# Swaps at an antibody interface with a helix-turn-helix regulator

The target was a helix-turn-helix transcriptional regulator from Lactobacillales, or possibly one domain of it: MYKYLTEVNFEKNSLEYKNILVKLGKNIKHHRIEQDYSLTDVSVMTDISTSYLSKLENGKAPKPSVYTFLKICIAIKMEPRLLFNKVNLFLL

The starting binder was an antibody Fv: VH: QVQLQQSGTELVMPGASVKMSCKASGYNILFPLMHWVKQRPGQGLEWIGSIFPVFRAISHNEKFKGKATLTVDESSSTAYMQLSSLTSEDSAVYFCSRTGNDGRAGDYWGQGTSVTVSS VL: DIVLTQSPAILSVSPGERVSFSCRASQNVGKGLHWYQQRTNESPRLIIKYTSELRSGIPSRFSGSGSGTDFTLSINSVESEDIADYYCQQTSTRSYTFGGGTKLELK

Predicted starting complex, target first:
């Protein structure tokens, strides 16, 4: 059912957008911990600060790039599709 | 099946440079983090630096910043470390070490390259 | 930076004895403490990772314990093949720091 498409607000700062970033961040954190990587390990591999990585995992990084997500996936050996686990834009 | 084969013994003069190699087989050299470790005769292990080749992300122990240069050649599946301005303090065995599938522990090690800096 | 202090510098034991190696960190490293074995003229070999996780292929007589700043490697019944230097190593920070090592020898 597509009623969620008409209810989705993807403007900057929207709650719907922020909730999606939280889900992406949780998926990254889960996989990182599962692989025994610390934030420091990921920082060493990606040259992304531990502060920014922490914000990204908590859905607090502003407008993170696809490039940033892909670097992290490569570092923690995460299939990119797993980034979107339990994320459905049409049934938010 | 993962193997790290390092280059042979080096006898060098003070002030020169040396470039040693670590040939990787059994995996894609681009994706695991690789460490370089120094061991002076009769002494312990000292971390030199690390490289994550796919992003060329390099970290150095501050003691080796400017001394050691880390590179990787994907086409030959070989990592390199160059040491510059050699002194007697640089006489040691140098190891390459690759992480496992998790964390940063050195799960695979090369056999070491011995460097002797003659006076 | 984090300093890892291993004690004692030398352990002399008879075959079959239990032995323990100590590693003390100058700061809390959580569980990010690993142990390596290095026999004479060989490369280091990872034996325990993350305090207590035995690497595949390492005999079950080896075990690790501890947390934070105080860590122990134990061999329940020393065999002659266990004669080596043992190093602890931490990866809780950007630095890849090793302890000074403990030499295990037969008496």
């Amino acid at each position: 059912m597509y009623k969620y498409l008409t209810e989705v607000n993807f403007e900057k700062n929207s709650l719907e957008y922020k909730n999606i970033l939280v889900k992406l961040g949780k998926n990254i954190k889960h996989h990182r911990i599962e692989q025994d990587y610390s934030l420091t390990d990921v920082s060493v591999m990606t040259d992304i600060s531990t502060s920014y990585l922490s914000k990204l995992e908590n859905g607090k990084a502003p407008k993170p790039s696809v490039y940033t997500f892909l670097k992290i996936c490569i570092a923690i050996k995460m299939e990119p599709r797993l980034l979107f686990n339990k994320v459905n834009l049409f049934l938010l | 099946q993962v193997q790290l084969q390092q280059s042979g013994t080096e006898l060098v003069m003070p002030g020169a440079s040396v470039k040693m190699s670590c040939k990787a087989s059994g995996y894609n050299i681009l994706f695991p983090l690789m460490h370089w470790v120094k061991q002076r005769p009769g002494q312990g292990l000292e971390w030199i630096g690390s490289i994550f080749p796919v992003f060329r992300a390099i970290s150095h122990n501050e003691k080796f910043k400017g001394k050691a240069t880390l590179t990787v050649d994907e086409s030959s599946s070989t990592a390199y470390m160059q040491l510059s301005s050699l002194t007697s303090e640089d006489s040691a065995v140098y190891f390459c070490s690759r992480t496992g599938n998790d964390g940063r522990a050195g799960d695979y090690w090369g056999q070491g390259t011995s460097v002797t800096v003659s006076s | 930076d984090i300093v890892l202090t291993q004690s004692p510098a030398i352990l002399s034991v008879s075959p079959g004895e239990r032995v323990s190696f100590s590693c003390r960190a100058s700061q809390n490293v959580g569980k990010g403490l690993h142990w390596y074995q290095q026999r004479t003229n060989e490369s280091p070999r990872l034996i325990i990772k993350y305090t207590s996780e035995l690497r595949s292929g390492i005999p079950s007589r080896f075990s690790g314990s501890g947390s934070g700043t105080d860590f122990t490697l134990s061999i329940n019944s020393v065999e002659s093949e266990d004669i080596a230097d043992y190093y602890c190593q931490q990866t809780s920070t950007r630095s890849y720091t090793f302890g000074g090592g403990t030499k295990l020898e037969l008496k």

HC and LC mark the binder's heavy and light chains, each numbered sequentially. All structures were computed rather than measured, and each reported effect rests on how a structure prediction model rated the interface.

The site had a largely hydrophobic helical patch, where target Val44, Met45, Ile74 and Ala75 met HC Phe31, Leu33, Phe52 and Phe55. Beside it lay a polar stretch, including target Gln35, Asp36 and Asp41, which faced CDR-H3 and CDR-L2. The starting design served as the first running best.

## LC R94T

LC Arg94, in CDR-L3, hydrogen-bonded to target Ser43 and rested against Val44. With threonine there, the variant underperformed the running best in silico. It could not be placed reliably on the target, so its contacts were unknown. The starting interface may have depended on arginine's reach.

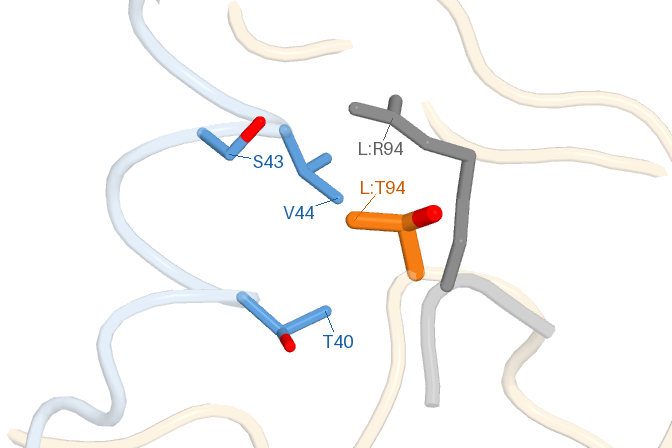
LC R94T laid onto the earlier pose, with the old side chain gray, the new one orange, and target Thr40, Ser43 and Val44 blue. Throughout, dashed lines are the polar contacts of just the one model drawn; the text counts only contacts that most of the models share.

## LC R94Y

Tyrosine replaced the same arginine beside target Ser43 and Val44. This variant underperformed by a wide margin in silico, and its pose was uncertain. A rigid ring may have been a poor substitute for a flexible, charged chain.

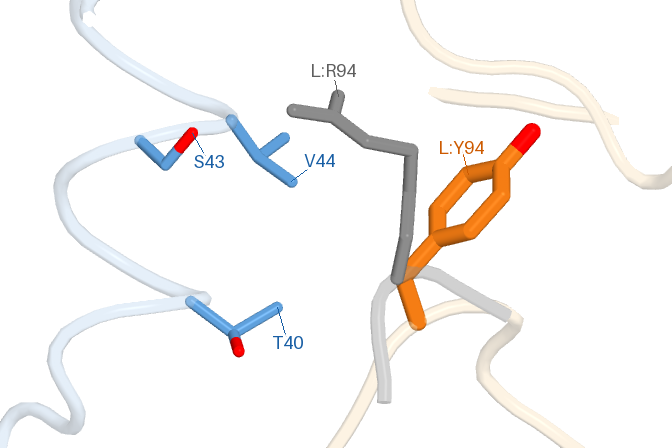
LC R94Y beside target Thr40, Ser43 and Val44.

## HC F55Q

HC Phe55, in CDR-H2, lay against target Thr46, Lys71 and Ile74. The swap to glutamine underperformed badly in silico. No dependable pose emerged, but a polar amide probably could not replace the ring's broad nonpolar surface.

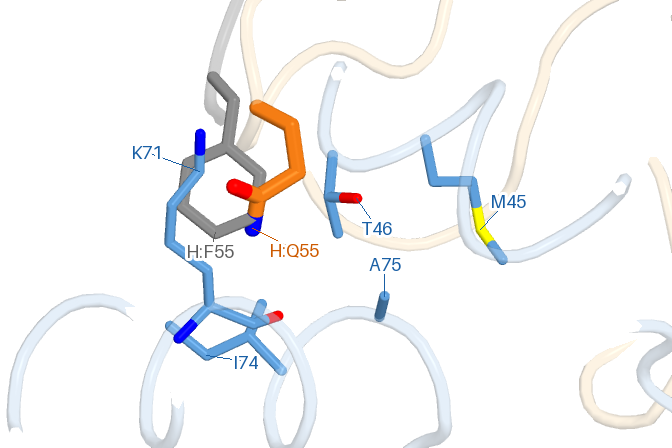
HC F55Q laid onto the earlier pose, near target Thr46, Lys71 and Ile74.

## HC F55Y

Tyrosine added a hydroxyl to the ring that touched target Thr46, Lys71 and Ile74. In silico, the variant greatly underperformed the running best and had no reliable placement. Together with the glutamine result, this suggested a spot with little tolerance for polar groups.

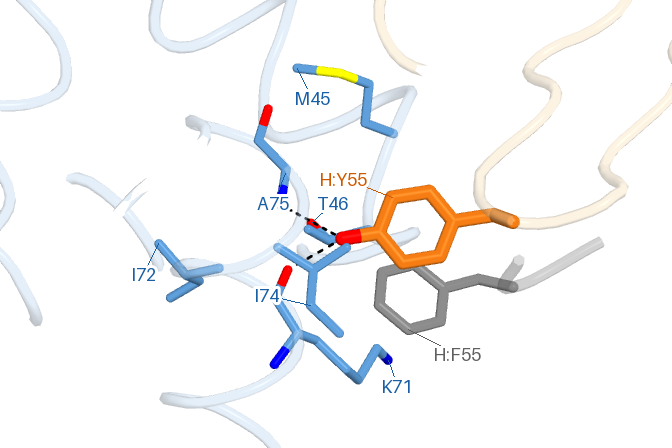
HC F55Y among target Met45, Thr46, Lys71, Ile74 and Ala75.

## HC S59I

HC Ser59, in CDR-H2, only grazed target Val44. Its isoleucine variant underperformed heavily in silico. The new pose was uncertain, and the faint original contact did not explain so large a loss.

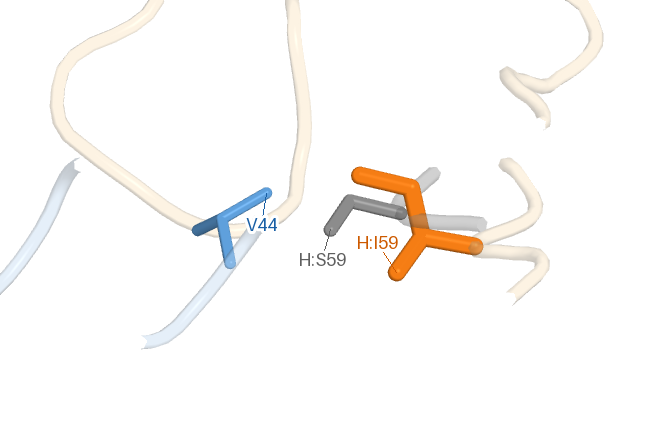
HC S59I beside target Val44.

## LC R94S

Serine put a short polar side chain where LC Arg94 had reached target Ser43 and Val44. The result was a large underperformance in silico, without a trustworthy pose. Like threonine and tyrosine, serine offered a hydroxyl, which apparently could not stand in for arginine in this background.

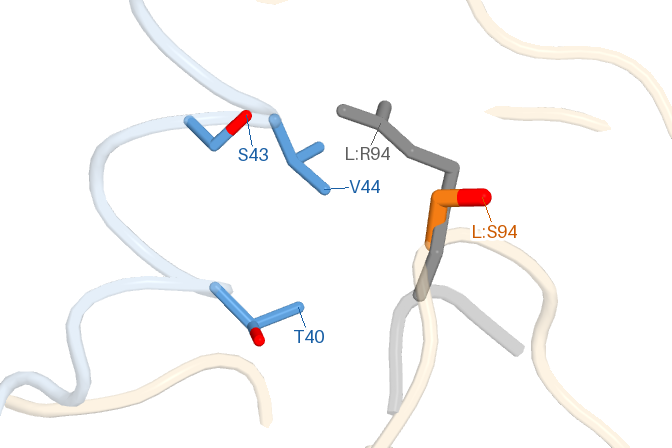
LC R94S with target Thr40, Ser43 and Val44.

## HC D102E

HC Asp102, in CDR-H3, touched target Gln35 and sat near the like charge of Asp36. Lengthening it to glutamate roughly matched the running best in silico, and the swap was not kept. Glutamate touched both target residues, but the likely repulsion remained.

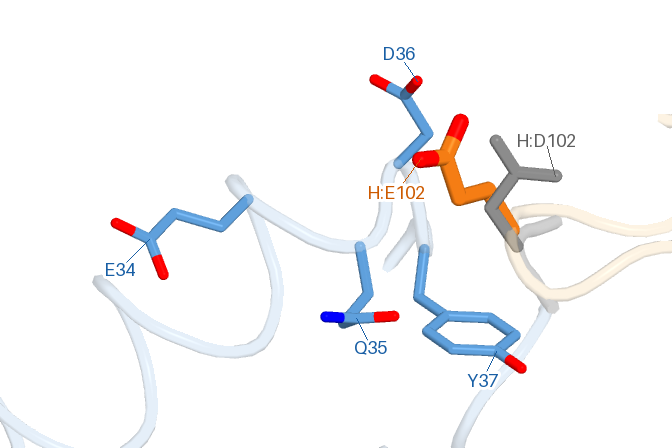
HC D102E with target Glu34, Gln35, Asp36 and Tyr37.

## HC P32H

HC Pro32, in CDR-H1, had no consistent contact with the target. The histidine variant outperformed the starting design in silico and became the running best.

Histidine itself only brushed target Lys77. However, the backbone of neighboring HC Phe31 gained a hydrogen bond to that lysine, and HC Arg104 settled against target Val44. Removing proline's backbone constraint may have let the loop sit better.

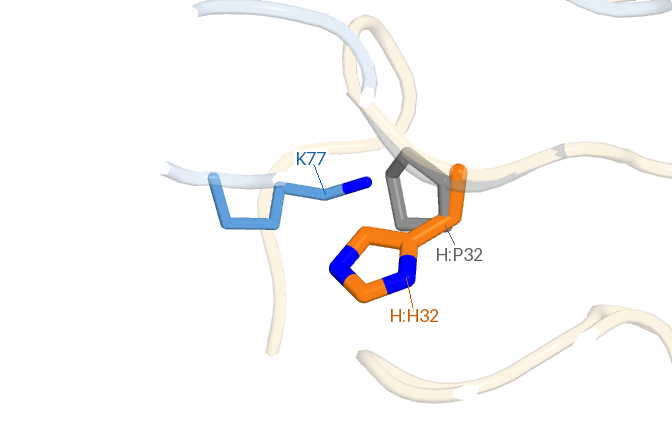
HC P32H near target Lys77.

## HC F31E

HC Phe31 leaned on target Ile74 while its backbone bonded to Lys77. With glutamate in its place, the variant underperformed in silico. The backbone bond survived, but the Ile74 contact disappeared, as did the bond from HC Gly103 to target Gln35 and the contacts of LC Tyr50 with target Asp36. A carboxylate was probably a poor partner for isoleucine.

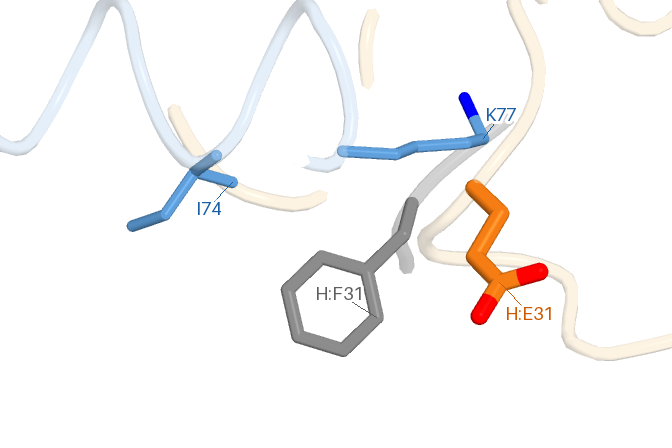
HC F31E with target Ile74 and Lys77.

## HC A57T + LC Y50K

HC Ala57, in CDR-H2, touched target Met45. LC Tyr50, in CDR-L2, lay against target Asp36 and hydrogen-bonded to its backbone. Swapped to threonine and lysine respectively, the pair outperformed the running best in silico, and both were carried forward.

Threonine bonded to the backbone of target Met45 and touched Met45 and Asp47, while lysine formed a salt bridge with Asp36. These gains plausibly outweighed the loss of the HC Gly103 bond to target Gln35 and the HC Arg104 contact with target Val44. Neither swap could be credited alone.

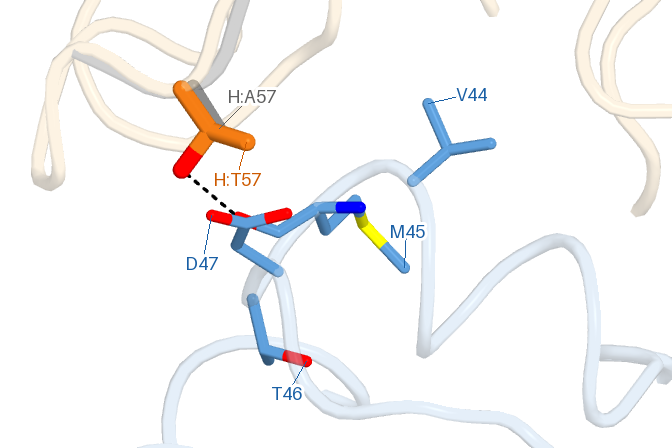
HC A57T with target Val44, Met45, Thr46 and Asp47.

## HC T57S + LC R94K

Serine replaced HC Thr57, which touched target Met45 and Asp47, and lysine replaced LC Arg94, which bonded to target Ser43. The variant came out about level in silico and was set aside. Serine kept the bond to the Met45 backbone and traded packing for a bond to Asp47. Lysine still touched target Val44 but lost Ser43. Gains and losses may have cancelled.

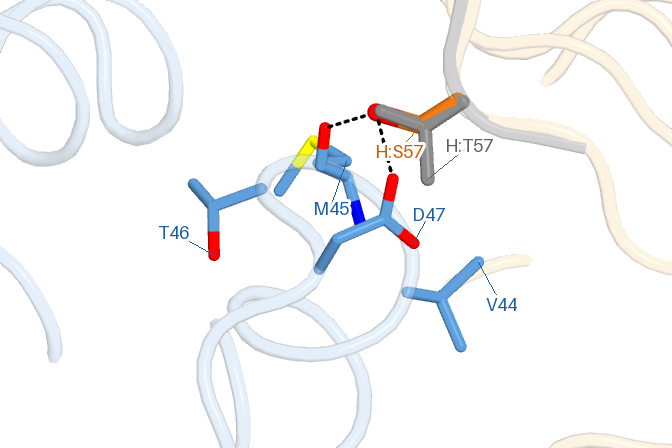
HC T57S with target Val44, Met45, Thr46 and Asp47.

## HC S59D + HC N101L

HC Ser59 skimmed target Val44, and HC Asn101, in CDR-H3, bonded through its backbone to target Tyr37. The variant with aspartate and leucine at these positions underperformed in silico. Both contacts persisted, and leucine added one with target Lys77, so the contacts neither explained the loss nor singled out a swap.

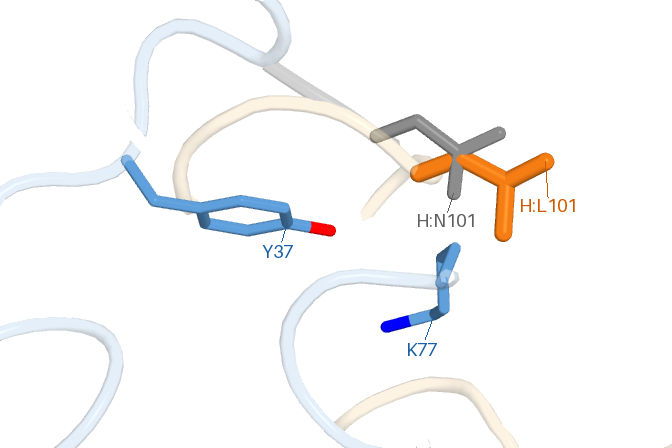
HC N101L with target Tyr37 and Lys77.

## HC N101G

Glycine removed the side chain of HC Asn101, whose backbone bonded to target Tyr37. Performance in silico was essentially unchanged, and asparagine stayed. Glycine made only glancing contact with Tyr37, suggesting that neither the side chain nor that bond was essential.

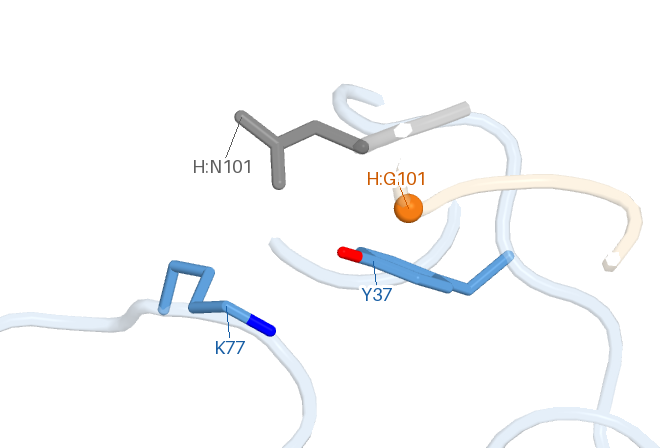
HC N101G with target Tyr37 and Lys77.

## HC D102S + LC R94L

HC Asp102 now lightly touched target Gln35 and Asp36, while LC Arg94 engaged target Ser43 and Val44. Changing them to serine and leucine gave a near tie with the running best in silico, and neither was adopted.

Serine hydrogen-bonded to the side chain and backbone of target Asp36, and its CDR-H3 neighbors gained contacts with target Tyr37, Thr40 and Asp41. Leucine made no lasting contact. A better-seated CDR-H3 may have offset the missing arginine, or arginine may have mattered less in this background.

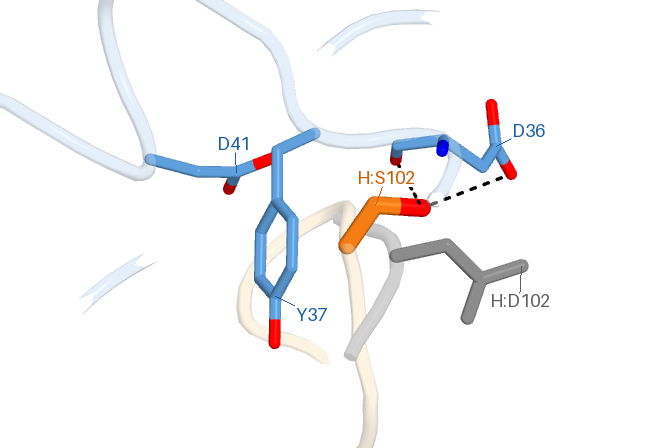
HC D102S with target Asp36, Tyr37 and Asp41, the old binder laid onto the new pose.

## HC F31K

Lysine replaced HC Phe31, whose ring met target Ile74 and whose backbone bonded to Lys77. This swap underperformed in silico. Lysine kept the bond and lay against Lys77, but lost Ile74. Since both charges had now fared worse here, lost hydrophobic packing was the likelier cause.

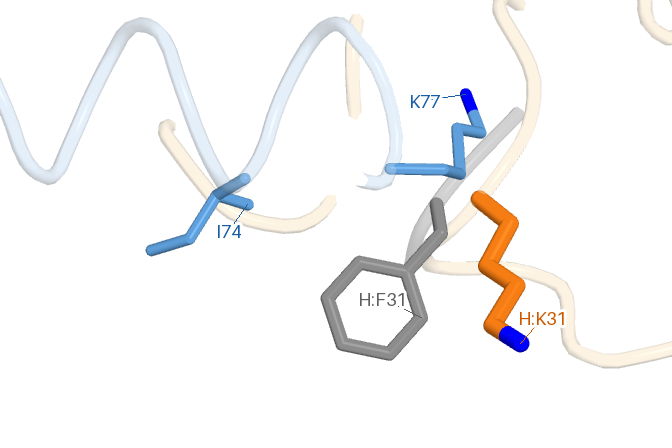
HC F31K with target Ile74 and Lys77.

## HC D102G

HC Asp102, at the fringe of target Gln35 and Asp36, became glycine. The variant outperformed the running best in silico and took its place. The glycine backbone bonded to target Tyr37, while HC Asn101 gave up its own bond there. Removing a negative charge near Asp36, which glutamate had retained, may have helped, as may glycine's backbone freedom.

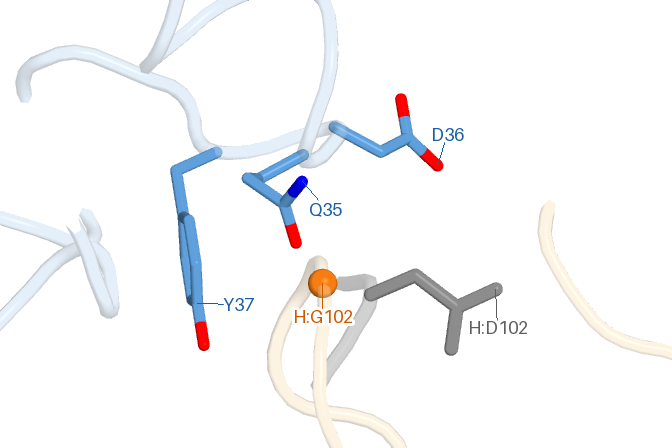
HC D102G with target Gln35, Asp36 and Tyr37.

## HC F31E + LC K50Y

Glutamate replaced HC Phe31 beside target Ile74, and LC Lys50, salt-bridged to target Asp36, reverted to tyrosine. Together they underperformed in silico. Glutamate retained only the backbone bond to target Lys77, and tyrosine exchanged the salt bridge for a bond to the Asp36 backbone. HC F31E had already been costly alone, so the reversion's share was unclear.

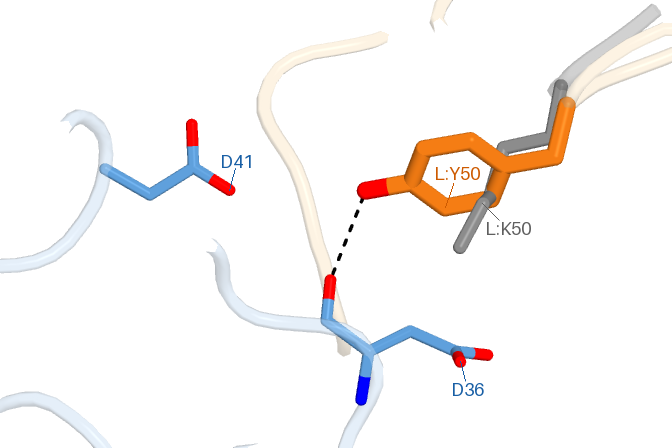
LC K50Y with target Asp36 and Asp41.

## HC P32H + HC A57T + HC D102G + LC Y50K

The overall best design carried these four swaps and far outperformed the start in silico, with a confidently predicted interface.

Its sequence was: VH: QVQLQQSGTELVMPGASVKMSCKASGYNILFHLMHWVKQRPGQGLEWIGSIFPVFRTISHNEKFKGKATLTVDESSSTAYMQLSSLTSEDSAVYFCSRTGNGGRAGDYWGQGTSVTVSS VL: DIVLTQSPAILSVSPGERVSFSCRASQNVGKGLHWYQQRTNESPRLIIKKTSELRSGIPSRFSGSGSGTDFTLSINSVESEDIADYYCQQTSTRSYTFGGGTKLELK

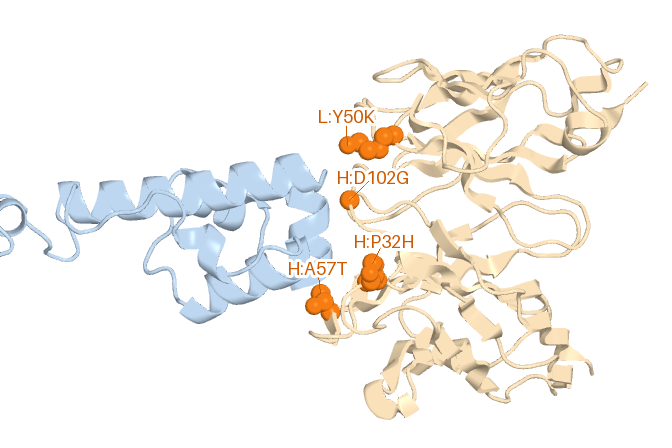
The final complex, with the target pale blue, the binder pale orange and the side chains that differ from the start as orange spheres.

## What this target wanted from a binder

On the helical patch, the predictions favored hydrophobic side chains: HC Phe31 against target Ile74, and HC Phe55 against target Thr46, Lys71 and Ile74. HC Leu33 and Phe52 covered target Val44, Met45 and Ala75, though neither was varied. At the patch's edge, a small hydroxyl-bearing residue at HC 57 reached the target Met45 backbone.

Along the acidic stretch, the favored design placed LC Lys50 at target Asp36 and HC Arg104 at target Asp41, although the lysine was never tested alone and the arginine never swapped. Glycine was preferred at HC 102, where it and HC Gly103 bonded through their backbones to target Tyr37 and Asp36. Arginine was the safest choice at LC 94, with lysine and leucine tolerated in later paired swaps.

The predictions argued against charge at HC 31, proline at HC 32, polar groups at HC 55, isoleucine at HC 59, an acid at HC 102, and serine, threonine or tyrosine at LC 94.